# Shaping a minibinder for a putative pre-16S rRNA nuclease

The starting design is a 67-residue minibinder that lays two helices across a putative pre-16S rRNA nuclease from unclassified Flavobacteriaceae. All structures and binding effects here are computed, not measured.

Target sequence: MGRLLAIDYGGKRCGIAVTDLDQVFAFGHDTVSTCDLLDYLKDYTQKENVEGIVVGMPKRLHNELSSIADEIHQFIAACKSQFPTLQFHTYDERFTSKIASHEIARASSKKQIRQDKKLIDQISATLLLQSFLSHQQTKTS

Starting binder sequence: QSSRAKLIKYAKEGLEKMSKQFEKFVEIAEEAGDDDDDKEFIENIKFHLKENIEKHKKKLEALEKMQ

Folding the sequences together gives this model.
Amino acid sequence: MGRLLAIDYGGKRCGIAVTDLDQVFAFGHDTVSTCDLLDYLKDYTQKENVEGIVVGMPKRLHNELSSIADEIHQFIAACKSQFPTLQFHTYDERFTSKIASHEIARASSKKQIRQDKKLIDQISATLLLQSFLSHQQTKTS
Amino acid sequence: QSSRAKLIKYAKEGLEKMSKQFEKFVEIAEEAGDDDDDKEFIENIKFHLKENIEKHKKKLEALEKMQ
Repeated sequence: MGRLLAIDYGGKRCGIAVTDLDQVFAFGHDTVSTCDLLDYLKDYTQKENVEGIVVGMPKRLHNELSSIADEIHQFIAACKSQFPTLQFHTYDERFTSKIASHEIARASSKKQIRQDKKLIDQISATLLLQSFLSHQQTKTS
Repeated sequence: QSSRAKLIKYAKEGLEKMSKQFEKFVEIAEEAGDDDDDKEFIENIKFHLKENIEKHKKKLEALEKMQ
């Protein structure tokens, strides 16, 4: 098998989580700028054996959420063109839309806020990927 | 064999990183104490992250006991 890579897609930043080659464990891997995401994936998939990409899709139909959903669909279409052998999945993104709505703005320093946002992005991608793995186990039988 | 050993090593390294991320998130959660709406979301994330760490530990223990 190859790795699964999960993307917690945001307007400015994306959280990245990956599995091992046997798709048993899911861990946070990186945070990347959204504008660099396609180049990041091109580089990563050249260096690592990737089977598929899981992209979080928000369930809440809000005007802002509808805009990000269109952006995600456009991103997936671009990825399918550049990576025709990869599998693409969308999955329910319960945690990222809550985090985006409430921002961890209570941190008192600007440095703390930047570190908090990157950490949260990676945690959200990890939870997304783990939930996808658990869901896949119930479907394969 | 070597495939299982590589998976165990990967899991141990990843759990160490994940545990450190949990500790950092707990610190952030304690510093964000003034807004009740944010407390609920922060506690929810903390709970799910801890639950994921425990699930990974159980998977690792099972892998180490397979013979």

At one end, binder L7, Y10, A11, M18, H56, K59 and L63 gather around a patch built on the target's F25 and F27. Further along, the binder's own F25, with I45 and L49, covers target I99, I120 and I123. Binder K24 and I28 lie against target L119 and D116. Each step starts from the best design so far, and every change is in the binder.

1. What happens with Y10D, M18W, I28L and L60Y? Y10 rests on target T19, D20 and F27, M18 on target F27 and I28 on target D116, while L60 grazes target F25. Predicted affinity decreases sharply. The binder shifts: D10 forms a salt bridge with target R3, W18 moves to target I123 and T126, and L28 adds target Q112 and I113. These contacts probably cannot repay the lost cover over target F27.

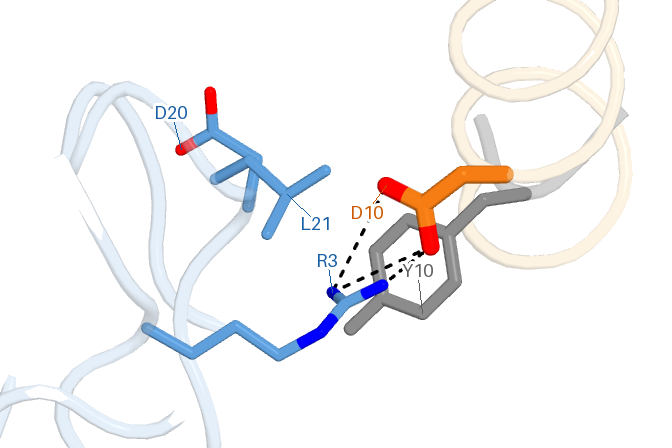
Y10D near target R3, D20 and L21, with the old binder overlaid on the new pose (old side chain gray, new orange, target blue). Only one of the repeated predictions is pictured each time, with dashes for its possible hydrogen bonds; the description keeps to bonds found in a majority of the models.

2. How does the design fare with Y10K, A11I, K17R and E31L? Beside the Y10 site, A11 meets target F25 and K17 hydrogen-bonds to the backbone of target G28; farther off, E31 skims target Q112. The result is a large predicted loss, with no reliable bound arrangement. Removing the ring at binder position 10 or crowding position 11 could be responsible.

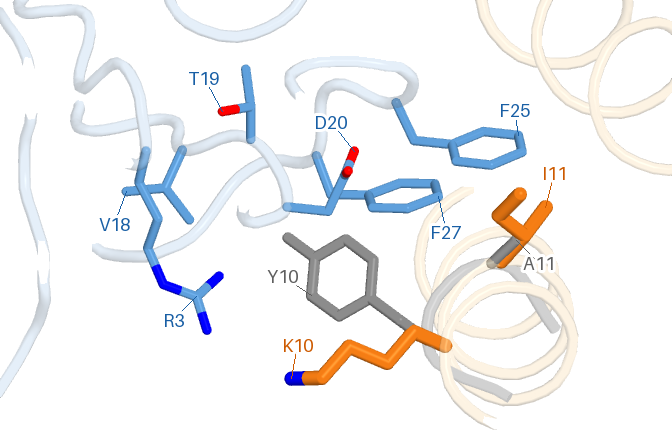
Y10K and A11I, overlaid on the earlier pose near target D20, F25 and F27.

3. What do L7M, K17M, A32E and L63F do? L7 and L63 both touch target F25, and L7 also meets target D20. K17 holds its backbone hydrogen bond, and A32, in the loop, has no lasting partner. The set is predicted to weaken binding greatly, and the binder's placement becomes uncertain. Methionine cannot donate lysine's hydrogen bond, and the leucine replacements may fit poorly around the target's ring.

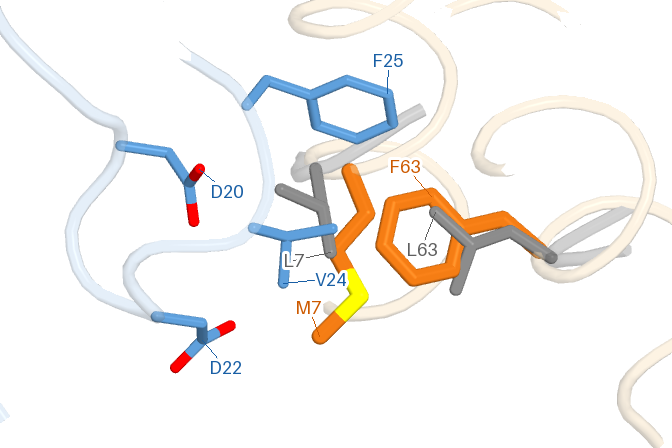
L7M and L63F, overlaid on the earlier pose near target D20, V24 and F25.

4. What follows from A11M, I28H, D38N and F41Q? A11 sits against target F25 and I28 against target D116. D38 hydrogen-bonds to target H102, and F41 leans on target K98 and H102. Predicted affinity falls steeply. No dependable pose is available to explain why, though methionine may be too long for the space alanine fills.

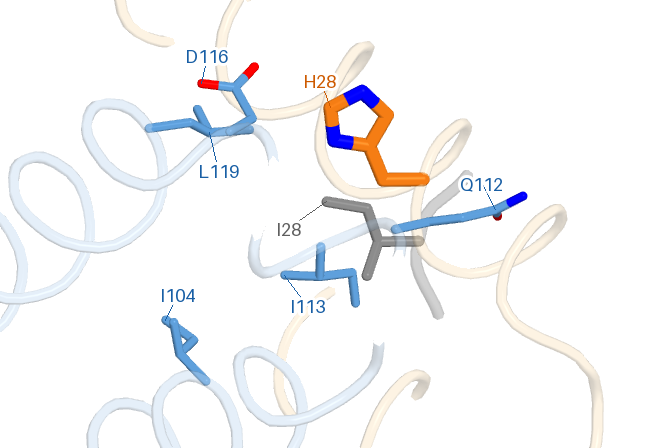
I28H beside target Q112, I113, D116 and L119.

5. What is the effect of K24R, D36E, N44R and I45M? K24 lies on target L119 and I45 on target I99, while N44 brushes target F95 and D36 has no steady contact. Predicted affinity increases, and all four changes are carried forward. R24 keeps target L119, adds target Q112 and forms a salt bridge with target D116. M45 reaches target I120, I123 and S124. The charge pair and methionine's flexible, nonpolar reach are plausible causes, since E36 and R44 hardly engage the target, but no change is tested alone.

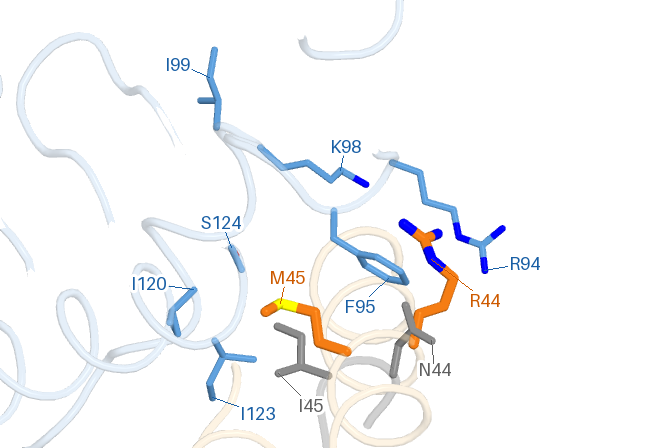
I45M and N44R among target R94, F95, I99, I120 and I123.

6. How do L7Y, Y10L, E31S and F41Q compare? In the best design so far, L7 touches target D20, V24 and F25, and Y10 covers target T19, D20 and F27. E31 sits near the like charge of target D116, and F41 now rests on target F95. A large predicted loss follows. Y7 hydrogen-bonds to target D20, but L10 and Q41 scarcely reach the surface. Losing both rings' packing probably outweighs any relief from repulsion.

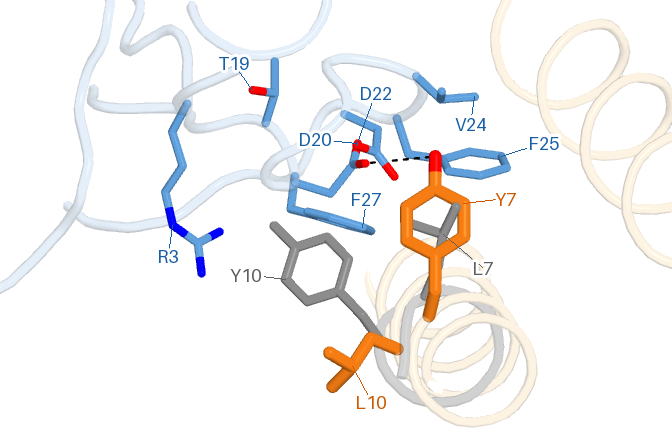
L7Y and Y10L beside target T19, D20, F25 and F27.

7. What if L7D and F41R put charges at the interface? L7 lies against target D20, V24 and F25, and F41 against target F95. The pair is predicted to weaken binding severely. The pose moves, leaving D7 just brushing target L21 and R41 on target I99. Aspartate likely suits this site poorly, as it removes nonpolar packing and brings a negative charge toward target D20.

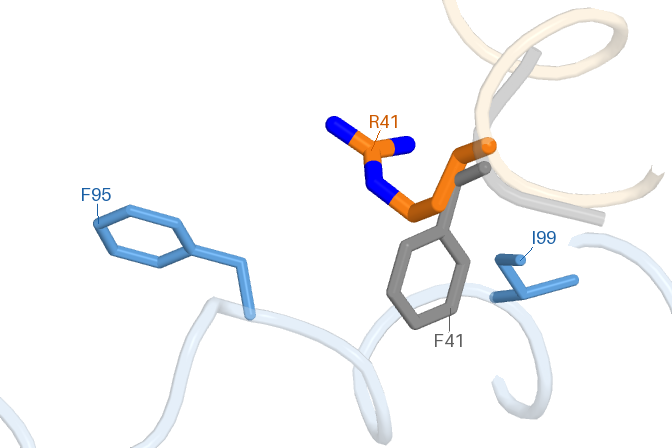
F41R near target F95 and I99, with the old binder overlaid on the new pose.

8. Where do G14L, R24Q, H56Y and L60F lead? G14 and L60 lightly touch target F27 and F25, respectively. H56 contacts both rings and hydrogen-bonds to the backbone of target A26, while R24 pairs with target D116. Predicted affinity decreases greatly, and no convincing pose emerges. Three larger side chains may overfill the aromatic patch, and glutamine cannot keep the salt bridge.

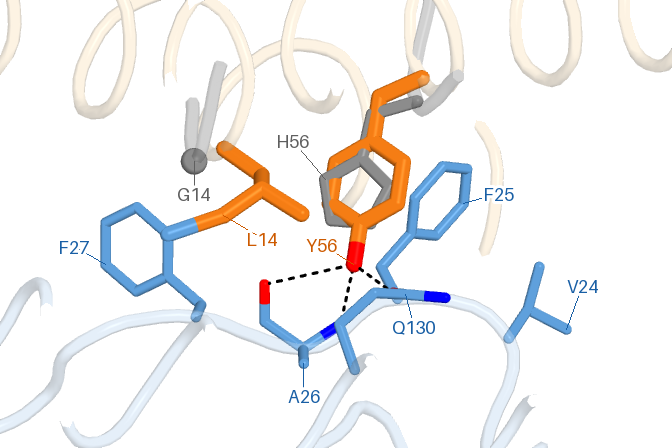
H56Y and G14L around target F25, A26 and F27.

9. What comes of F25Q and I42T? Binder F25 sits on target I120 and I123, whereas I42 has no consistent partner. The predicted loss is large. The binder repositions, Q25 hydrogen-bonds to target D116, and R24 leaves target Q112 and L119. A polar amide is probably a poor substitute for a ring over two isoleucines.

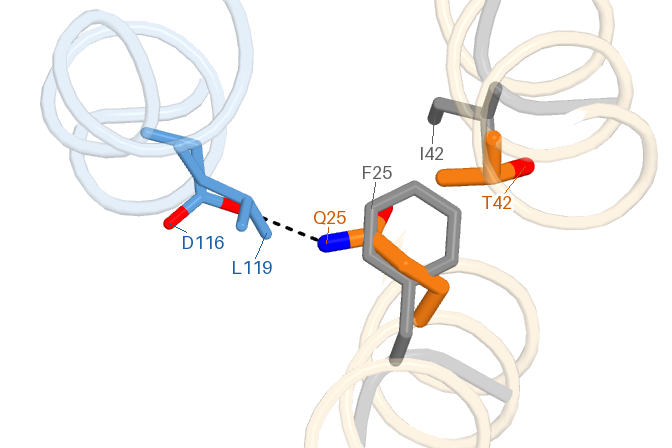
F25Q and I42T with target D116 and L119, the old binder overlaid on the new pose.

10. How does the interface respond to A11D and L15H? A11 contacts target F25, and L15 just reaches target F27. Binding is predicted to weaken sharply, and the binder cannot be placed with confidence. One likely cost is burying charged or polar groups against the target's phenylalanines, away from water.

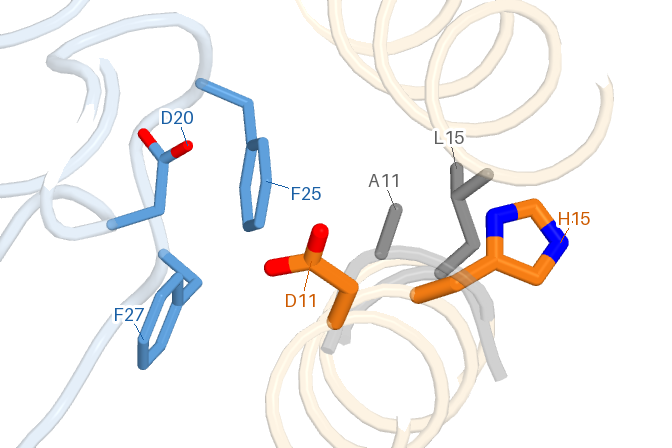
A11D and L15H beside target D20, F25 and F27.

11. What about K17V with H56T? K17 and H56 hydrogen-bond to the target backbone at G28 and A26, respectively, and H56 also touches target F25 and F27. Predicted affinity decreases, though less than in the earlier losses. T56 still meets both rings, but V17 has no stable contact and both hydrogen bonds disappear. This suggests that one or both bonds add something beyond packing.

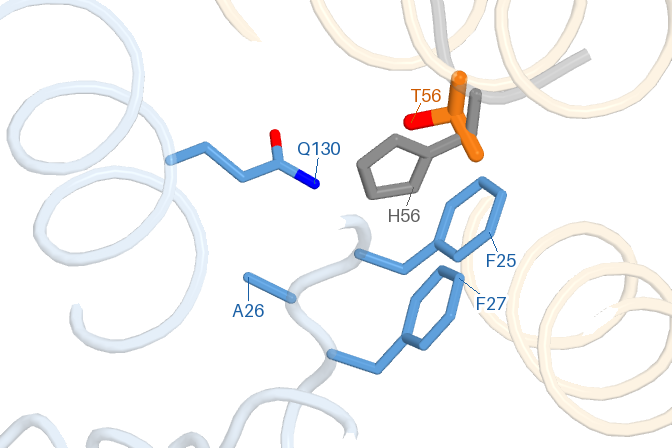
H56T beside target F25, A26, F27 and Q130.

12. What do A11L and F25H bring? A11 faces the target's F25, while the binder's F25 covers target I120 and I123. They bring a large predicted loss and an unresolved pose. Leucine may crowd a site suited to alanine, and histidine may be too polar for the isoleucines; this step cannot separate the two.

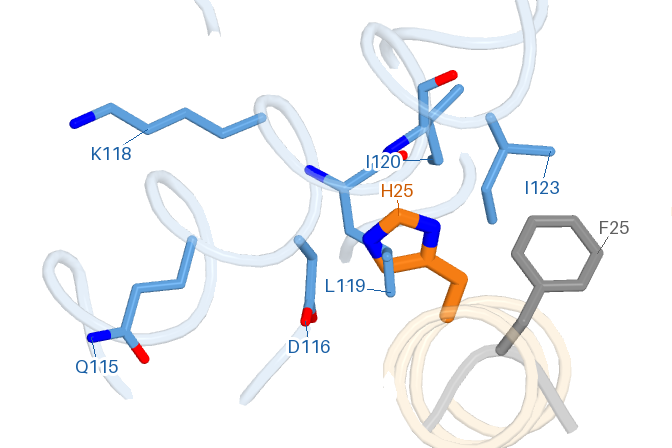
F25H, overlaid on the earlier pose near target L119, I120 and I123.

13. How do L15V, R24G, M45L and L49V play out? L15 grazes target F27, R24 pairs with target D116, M45 spans target I120, I123 and S124, and L49 also meets target I123. Predicted affinity drops steeply. V15 settles on target F27, but G24 loses contact, L45 moves to target I99 and V49 hardly reaches target I123. The shorter side chains probably loosen the hold on this target helix, and glycine may destabilize the binder's own.

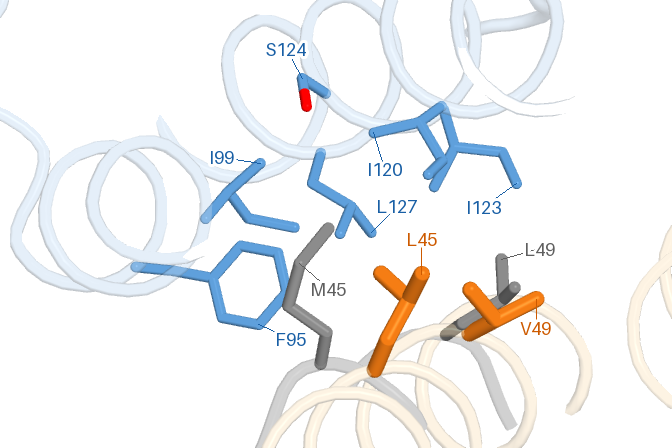
M45L and L49V near target I99, I120, I123 and S124.

14. What results from L15Y, R24K, I42M and K59Y? L15 skims target F27, R24 bridges to target D116, and I42 lacks a steady partner. K59 lies along target F25 and hydrogen-bonds to the backbone of target V24. This combination is predicted to weaken binding greatly. Without a trustworthy pose the cause is unclear, though two tyrosines may crowd the aromatic patch.

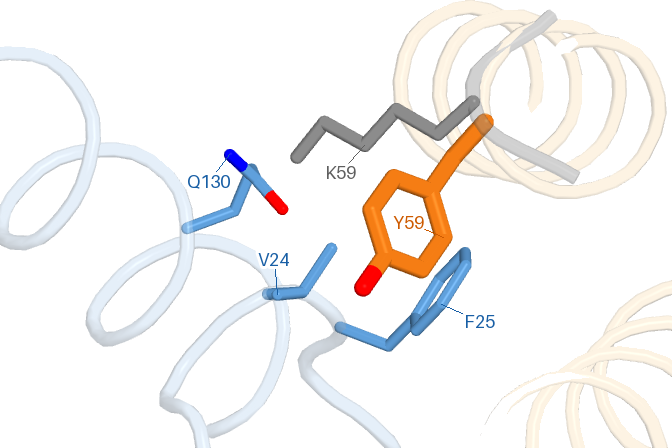
K59Y, overlaid on the earlier pose near target V24, F25 and Q130.

15. What happens when F41R is paired with H48E? F41 touches target F95, and H48 touches target F95 and L127. The pair yields a predicted gain, and both changes are kept. E48 preserves that packing and adds a salt bridge with target R94, while R41 only brushes the surface. The new charge pair is the likelier cause. Because R41 is tolerated here, L7D looks the stronger suspect in step 7.

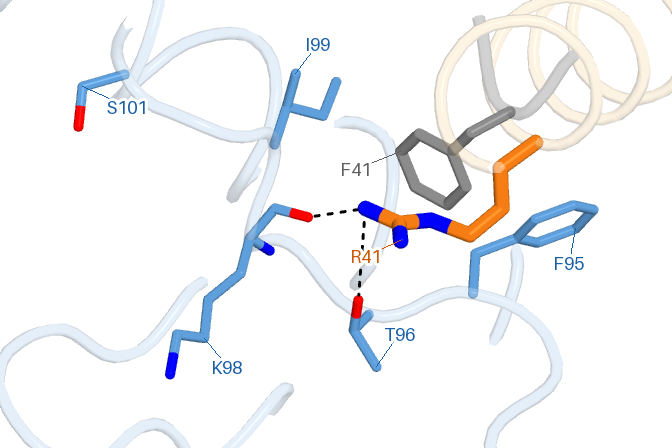
F41R beside target F95, T96 and I99.

16. How does the design respond to Y10F, K12E, E31A and N52V? Y10 covers target T19, D20 and F27, K12 has no regular contact, E31 now grazes target E103, and N52 meets target Q130. Predicted affinity increases, and all four changes stay. F10 and V52 keep the same partners, E12 remains free, and A31 rests on target A107. K17 gains a hydrogen bond to the backbone of target H29, and R24 gains one to target S108. Keeping the ring while removing an acid near target E103 may help, although the credit cannot be divided.

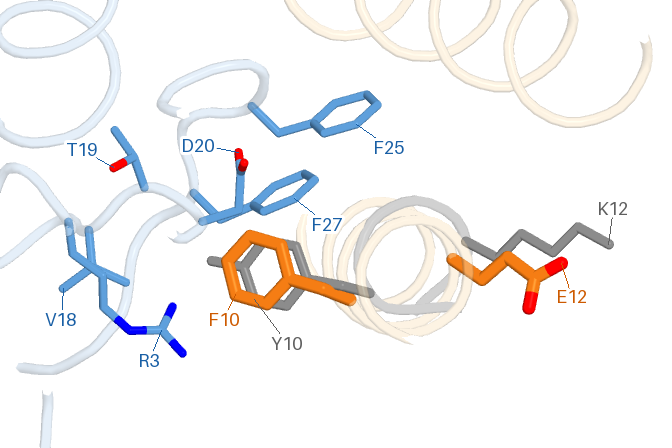
Y10F and K12E, shown with target T19, D20 and F27.

The best design overall comes from step 16 and shows a large predicted gain over the start. It carries Y10F, K12E, K24R, E31A, D36E, F41R, N44R, I45M, H48E and N52V.

Final binder sequence: QSSRAKLIKFAEEGLEKMSKQFERFVEIAEAAGDDEDDKERIERMKFELKEVIEKHKKKLEALEKMQ

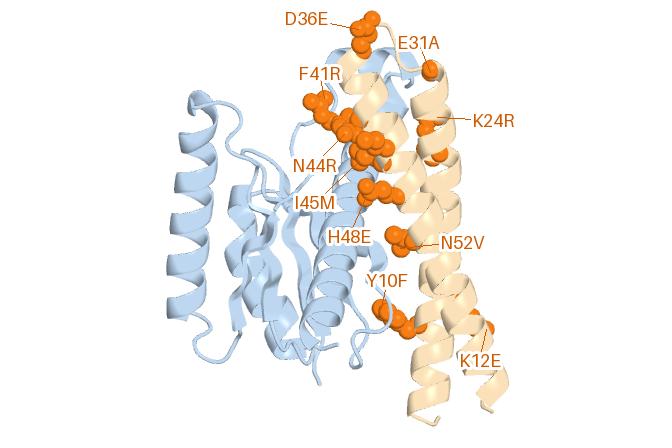
The final complex, with the target pale blue, the binder pale orange and side chains that differ from the start as orange spheres.

Since the changes come in groups, each position's preference is an inference. Around target F25 and F27, the predictions favor a close nonpolar fit: an aromatic ring at binder position 10, a small alanine at 11, and the original L7, L15, M18 and L63. They also favor keeping binder K17, H56 and K59, which hydrogen-bond to the target backbone.

Over target I99, I120, I123 and L127, the favored binder side chains are hydrophobic and long enough to reach: phenylalanine at 25, methionine at 45 and leucine at 49. Complementary charges flank them, with binder R24 facing target D116 and binder E48 facing target R94.

The patterns to avoid are those that accompany predicted losses: new charge or extra bulk around the target's F25 and F27, polar replacements for the binder's F25, shorter side chains over target I123, and lost hydrogen bonds to the backbone. In these predictions, a new salt bridge goes with a gain when the neighboring nonpolar packing survives.